Student: The target is the bacterial ATP synthase epsilon chain: MDKLQLEVLTPGRILLETEADHVVLPGSMGEMGILPQHIPVVTMLNGGVLSYFVGQKQSYLAVQGGYAQVDNNHVTVLVERAAFAEEIDVVVAEQDEKEAAEHLKQLLSKSSSRATEEEYEVERKRAAAYEAQLLWAIARQAASQHK
The starting minibinder is: PKRVDDDSAEDRRRVIRKYIKAAKRILRAFPGNPEVRKAIEEFIDELQDVLGAEEDSGGSPEFKDLPEEEVKTLARRFYKMFEALVEEEKKKSQ

Predicted structure:
Amino acid sequence: MDKLQLEVLTPGRILLETEADHVVLPGSMGEMGILPQHIPVVTMLNGGVLSYFVGQKQSYLAVQGGYAQVDNNHVTVLVERAAFAEEIDVVVAEQDEKEAAEHLKQLLSKSSSRATEEEYEVERKRAAAYEAQLLWAIARQAASQHK
Amino acid sequence: PKRVDDDSAEDRRRVIRKYIKAAKRILRAFPGNPEVRKAIEEFIDELQDVLGAEEDSGGSPEFKDLPEEEVKTLARRFYKMFEALVEEEKKKSQ
């Protein structure tokens, strides 16, 4: 019986270890469906929804900021953040989206045109952080629609 | 489907081992840039030193345990290195 071994890890913990018939990854180049005997792949992950099937049951996670590899029926997902769909508070995710979007808007509207290279780099890192927070909030909302 | 919800020192050790395996996988996938390869090899050595410190001394079975925030910092370095490799490979293909 041909199965995938799926692992999902965040930096401090192993969130999920399971056998799966099918895994759907939010790859940087687009959604990727992984079946047993898939060719080897290494990819960055977009923020979004990871899902997997055990039999006919599909389960969903929000993920943000990461990497996936597929090799010999092993799917290893290393992400900055992940949450099971059934544990997401959608109201909090909506609030987080608004907050991140507001911070990002304010940051971009107040950029100095005469900033030094050092100042530009700090502003870029701050903007990237808010963008990641925004994408994480959107991923949580997308995953929670499958509750 | 099993969920692993224990935040133990052994889980953090397993996570570090997975980043080592992932970094080695990236070295196989992107063989062409000596400076980037050296940076990744040094990162692997750093992670291996963290895992191996307790066996080195012949001391306590207590493994040097990284705080969660330090593990997150190591993970962010991994993602940045991978992102830099992908970006560099795109430039070379043009």

Tutor: Nothing here is measured; all structures and effects on binding are computed.

Student: The first trial mutates P to D at position 1, Y to N at 19, K to R at 21 and D to P at 56. Y19, in the first helix, rests on target L78, P1 grazes the target, and the others lack stable contacts. Is this a poorer binder?

Tutor: Yes, it is predicted to be poorer. N19 hydrogen-bonds to target Y67 but leaves L78, so losing hydrophobic cover may contribute.

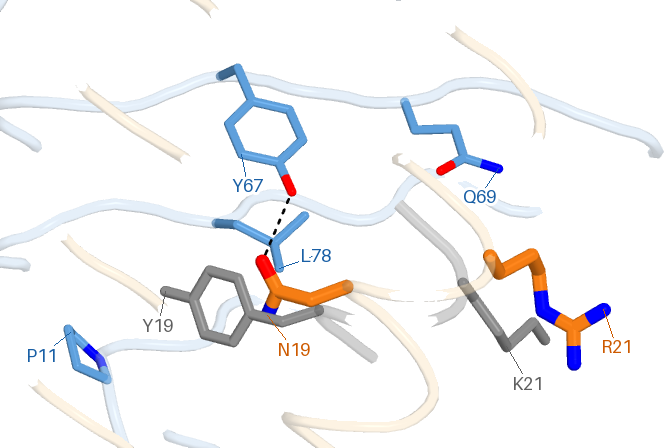
Y to N at position 19 and K to R at 21 near target Y67, Q69 and L78, with old side chains gray, new ones orange and target residues blue. Here and below, any dashes link polar atoms that lie close in one sampled model; some don't hold up in repeat predictions, and the text doesn't count them.

Student: Next come Y to V at position 79 and E to D at 83, in the third helix. Y79 lies against target G66, Y67 and L78 through E80, hydrogen-bonding to the backbone; E83 touches target M44. True or false: affinity rises.

Tutor: False; predicted affinity falls. D83 swaps M44 for a hydrogen bond to Y67, and V79 keeps only Y67. Valine is probably too small to cover the ring's patch.

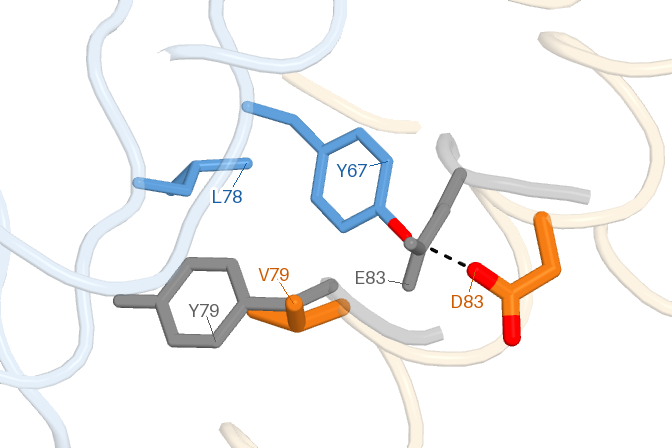
Y to V at position 79 and E to D at 83 near target Y67 and L78, with the old binder overlaid on the new pose.

Student: Take P to S at position 1, D to E at 11, P to L at 67 and Y to F at 79. Only Y79 has substantial target contacts. How does the bound state respond?

Tutor: Its predicted stability is about unchanged. F79 loses the hydrogen bonds but touches target P11 and L78 through E80, suggesting the hydroxyl is dispensable.

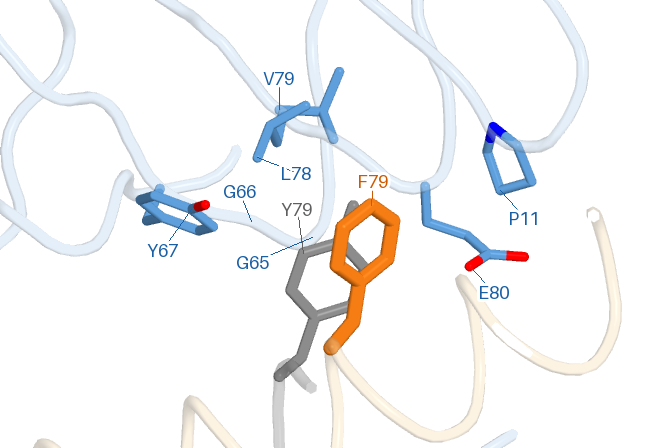
Y to F at position 79 among target P11, Y67, L78, V79 and E80.

Student: What about F to V at position 82 and E to Q at 83? F82 spans target V42, T43, M44 and Y67, and E83 meets M44. Is that an improvement?

Tutor: No, it is modelled as on par. V82 keeps only Y67, while Q83 retains M44. Position 82 apparently needs no large ring.

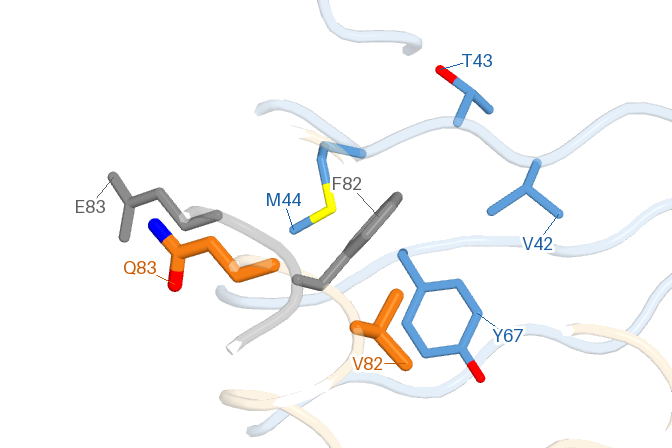
F to V at position 82 and E to Q at 83 beside target V42, M44 and Y67.

Student: Now K to R at position 18, Y to I at 19, K to A at 72 and Y to F at 79. K18 pairs with target E7 and touches L9, K72 meets target P11, and both tyrosines contact L78. Claim: this binds better. Agree?

Tutor: Agreed, it is predicted to bind better, and becomes the baseline. R18 keeps the salt bridge and also packs against target E7, I19 grazes L78, A72 retains P11, and F79 covers the tyrosine's patch. Arginine's broader tip may help, but no mutation is isolated.

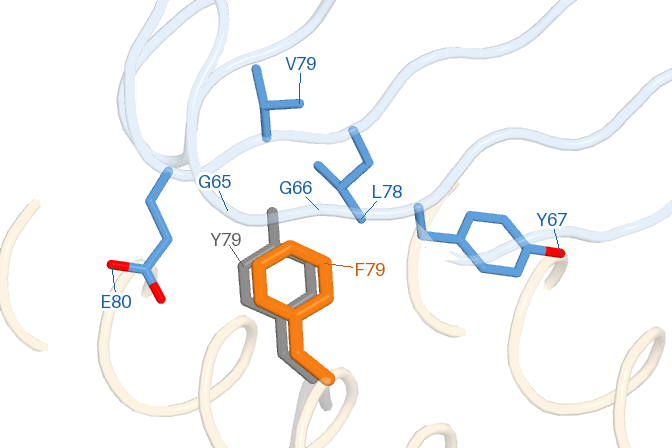
Y to F at position 79 against target G66, Y67, L78, V79 and E80.

Student: Consider V to A at position 15, I to R at 26, A to S at 72 and F to N at 82. On the target, V15 touches L9 and P11, I26 touches Y67, A72 touches P11, and F82 spans V42 through M44 and Y67. Does binding rise?

Tutor: No, predicted binding falls sharply. A15 shifts to target R13 and R26 to V42, S72 stays on P11, and N82 keeps only Y67. Stripping hydrophobic surface from several sites is a plausible cause.

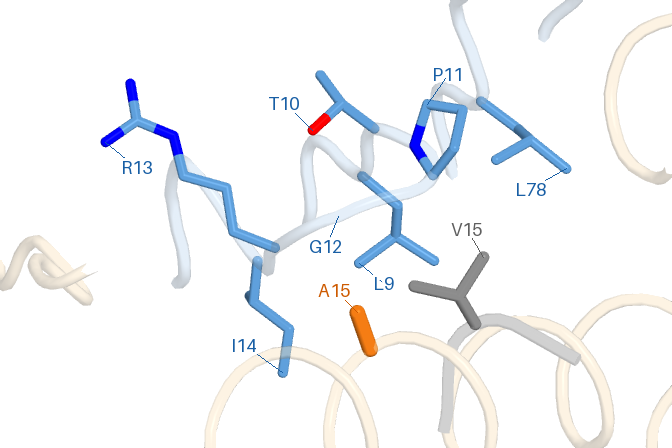
V to A at position 15 near target L9, P11 and R13.

Student: Then D to E at position 7 and F to I at 82. D7, in a loop, grazes target G12; F82 still covers the M44 patch. Is this a poorer binder?

Tutor: No, it is predicted to be better, and is carried forward. The binder's longer E7 reaches target G12 and R13, while I82 retains M44 and Y67. R18 gains a salt bridge to target E17, and I19 settles onto L78. Either mutation could be behind this apparently closer fit.

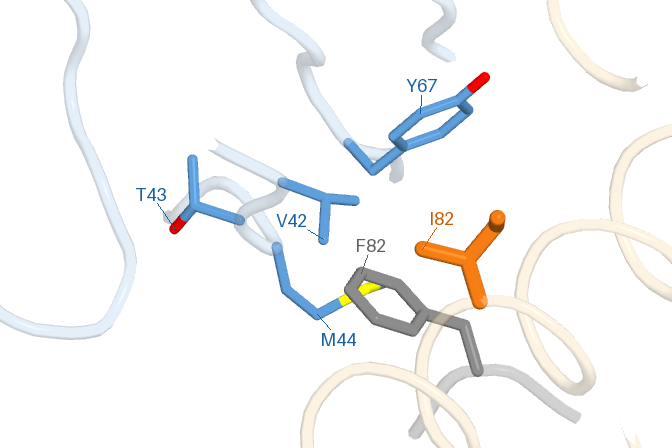
F to I at position 82 beside target V42, M44 and Y67.

Student: Try P to S at position 1 and R to K at 12. P1 brushes target L16 and Y52, and R12 rests on target G12. True or false: affinity rises.

Tutor: False; computed affinity stays level. S1 loses contact and K12 only skims P11 and G12, so the original contacts seem to count for little.

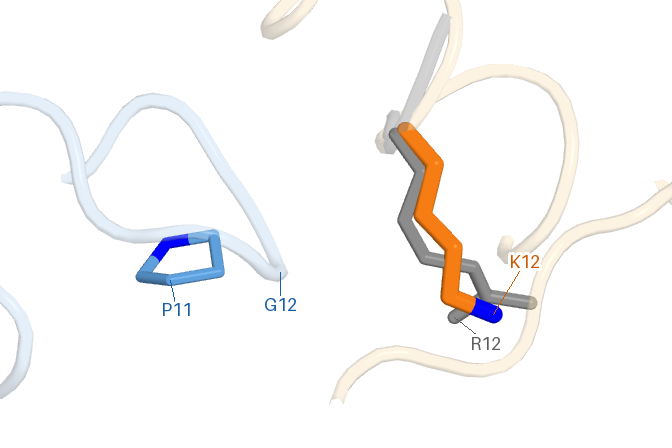
R to K at position 12 near target P11 and G12.

Student: Next are A to L at position 23 and I to L at 26, in the first helix. A23 has no lasting target contact; I26 now sits on target V42 and Q69. What happens to the bound state?

Tutor: It is strongly destabilised in the prediction. L26 touches the same pair and L23 stays off the target, so the contacts do not explain it.

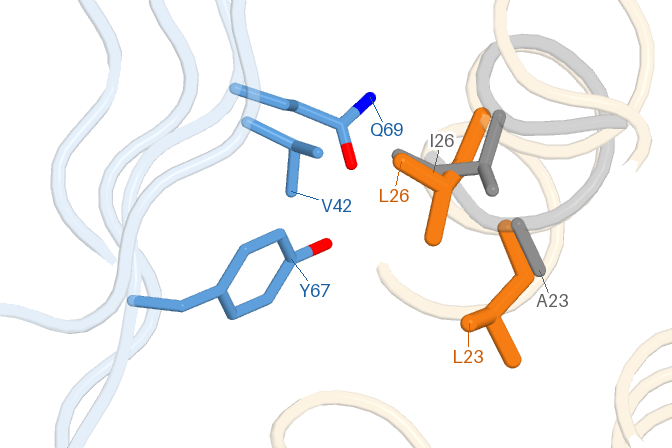
A to L at position 23 and I to L at 26, with target V42, Y67 and Q69.

Student: Take R to Y at position 3, V to W at 15, I to T at 26 and A to M at 72. On the target, R3 pairs with E86 and E87, V15 touches P11 and R13, I26 meets V42 and Q69, and A72 meets P11. An improvement?

Tutor: No, a large predicted step backward. W15 spreads over target T10 through R13 and M72 keeps P11, but Y3 detaches and T26 only hydrogen-bonds to Q69. Lost salt bridges and V42 packing may outweigh the gains.

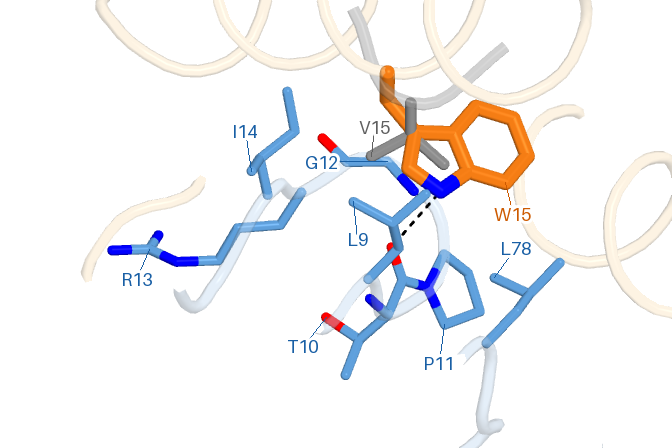
V to W at position 15 beside target T10, P11, G12 and R13.

Student: Now V to E at position 4, I to M at 26, F to R at 30 and E to N at 83. V4 makes a backbone hydrogen bond with target R13, loop residue F30 covers target P40 through V42, and I26 and E83 sit as before. Claim: this binds better. Agree?

Tutor: I disagree; it is predicted to bind far worse. E4 lets go, M26 and R30 keep only V42, and N83 retains M44. Charged arginine probably suits that nonpolar patch poorly.

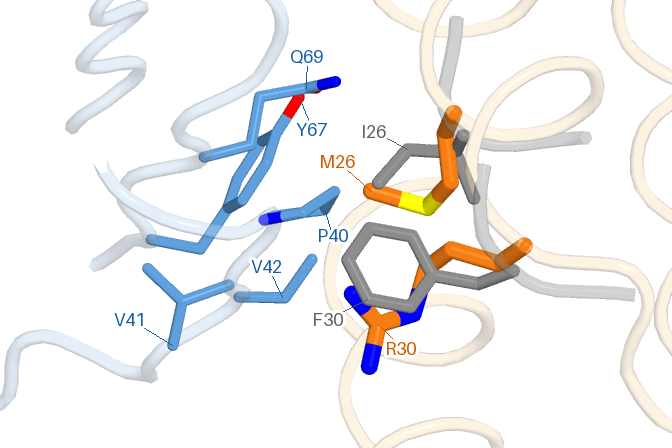
F to R at position 30 and I to M at 26 near target P40, V41, V42 and Q69.

Student: Consider I to A at position 26 and V to L at 71, which contact target V42 and Q69, and target P11, respectively. Does binding rise?

Tutor: No, modelled binding drops steeply. L71 keeps P11, though binder E68 loses it. A26 leaves V42 and scarcely reaches Q69, likely opening a gap.

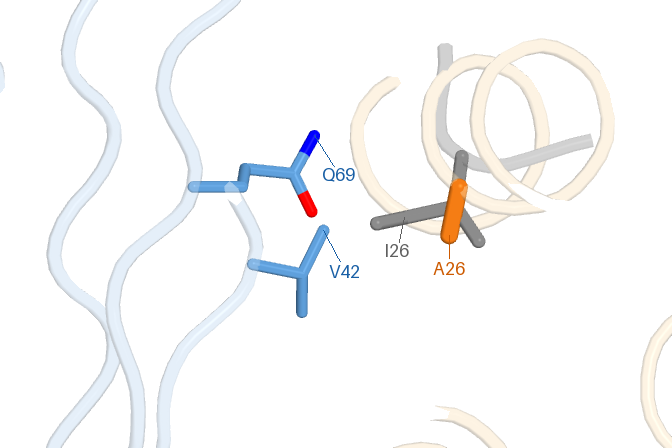
I to A at position 26 near target V42 and Q69.

Student: What about A to L at position 23 and A to V at 39, in the first and second helices? Neither holds a target contact. Is this a poorer binder?

Tutor: Yes, far poorer by prediction. Neither new residue engages the target, yet F30 loses target P40 and V41. The added bulk may distort the binder's own packing.

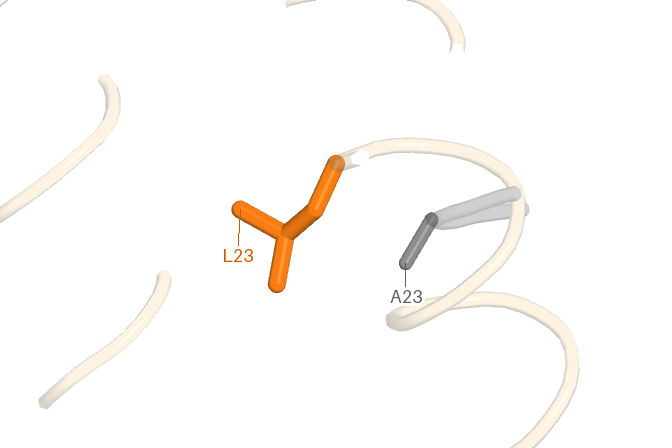
A to L at position 23, with no target residue close enough to draw.

Student: Next: R to S at position 18, I to V at 82, E to S at 83 and L to K at 85. On the target, R18 bridges E7 and E17, I82 meets M44 and Y67, E83 meets M44, and L85 grazes V42. True or false: affinity rises.

Tutor: False; predicted affinity drops greatly. S18 replaces two salt bridges with a hydrogen bond to target E7, V82 and S83 largely release M44, and K85 loses contact. Since valine at 82 was tolerated earlier, the missing charge pairs are a likelier cause.

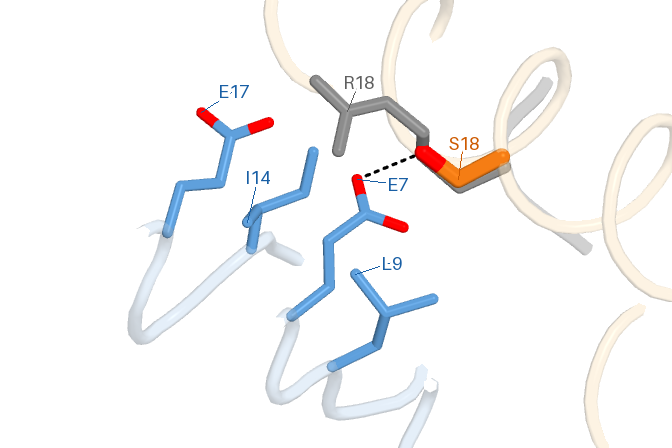
R to S at position 18 near target E7, L9, I14 and E17.

Student: Take I to L at position 26 and I to F at 82. One touches target V42 and Q69, the other M44 and Y67. How is the bound state affected?

Tutor: It is predicted to be much less stable. F82 regains V42 and T43, but L26 barely reaches V42, and R18 loses target E17. Isoleucine's branching may fit better at 26, though the ring could share the blame.

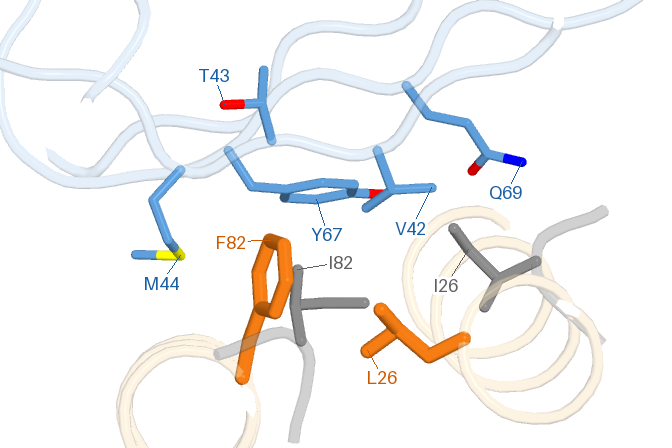
I to L at position 26 and I to F at 82 near target V42, M44, Y67 and Q69.

Student: Which design is best overall?

Tutor: The baseline from the seventh trial, predicted to bind far better than the start. It carries E7, R18, I19, A72, F79 and I82: PKRVDDESAEDRRRVIRRIIKAAKRILRAFPGNPEVRKAIEEFIDELQDVLGAEEDSGGSPEFKDLPEEEVATLARRFFKMIEALVEEEKKKSQ

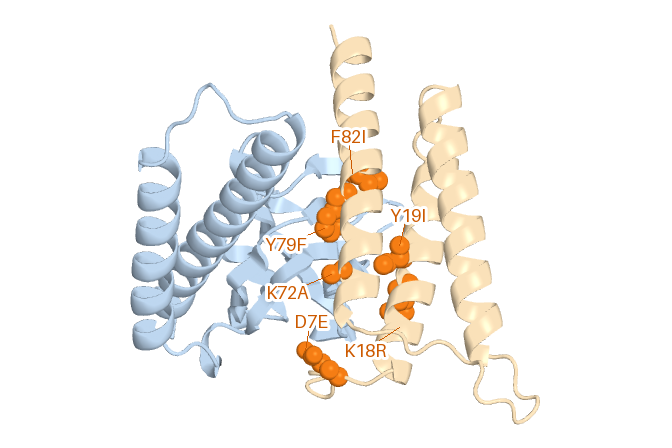
The final complex, with the target pale blue, the binder pale orange and mutated side chains as orange spheres.

Student: What does this target want from a binder?

Tutor: The predictions favor a hydrophobic centre: an aromatic ring at 79 over target Y67 and L78 through E80, isoleucine at 19 on L78 and at 82 on M44, and I26 and F30 around V42. Compact V15, V71 and A72 flank target P11. At the edges, they favor R18 facing target E7 and E17, R3 facing E86 and E87, and glutamate at 7 beside target R13.

They argue against polar or much smaller residues at the hydrophobic sites, and against enlarging A23. Every design replacing I26 is predicted to bind far worse, even with leucine. Mutations always come in groups here, so each single-position preference remains an inference.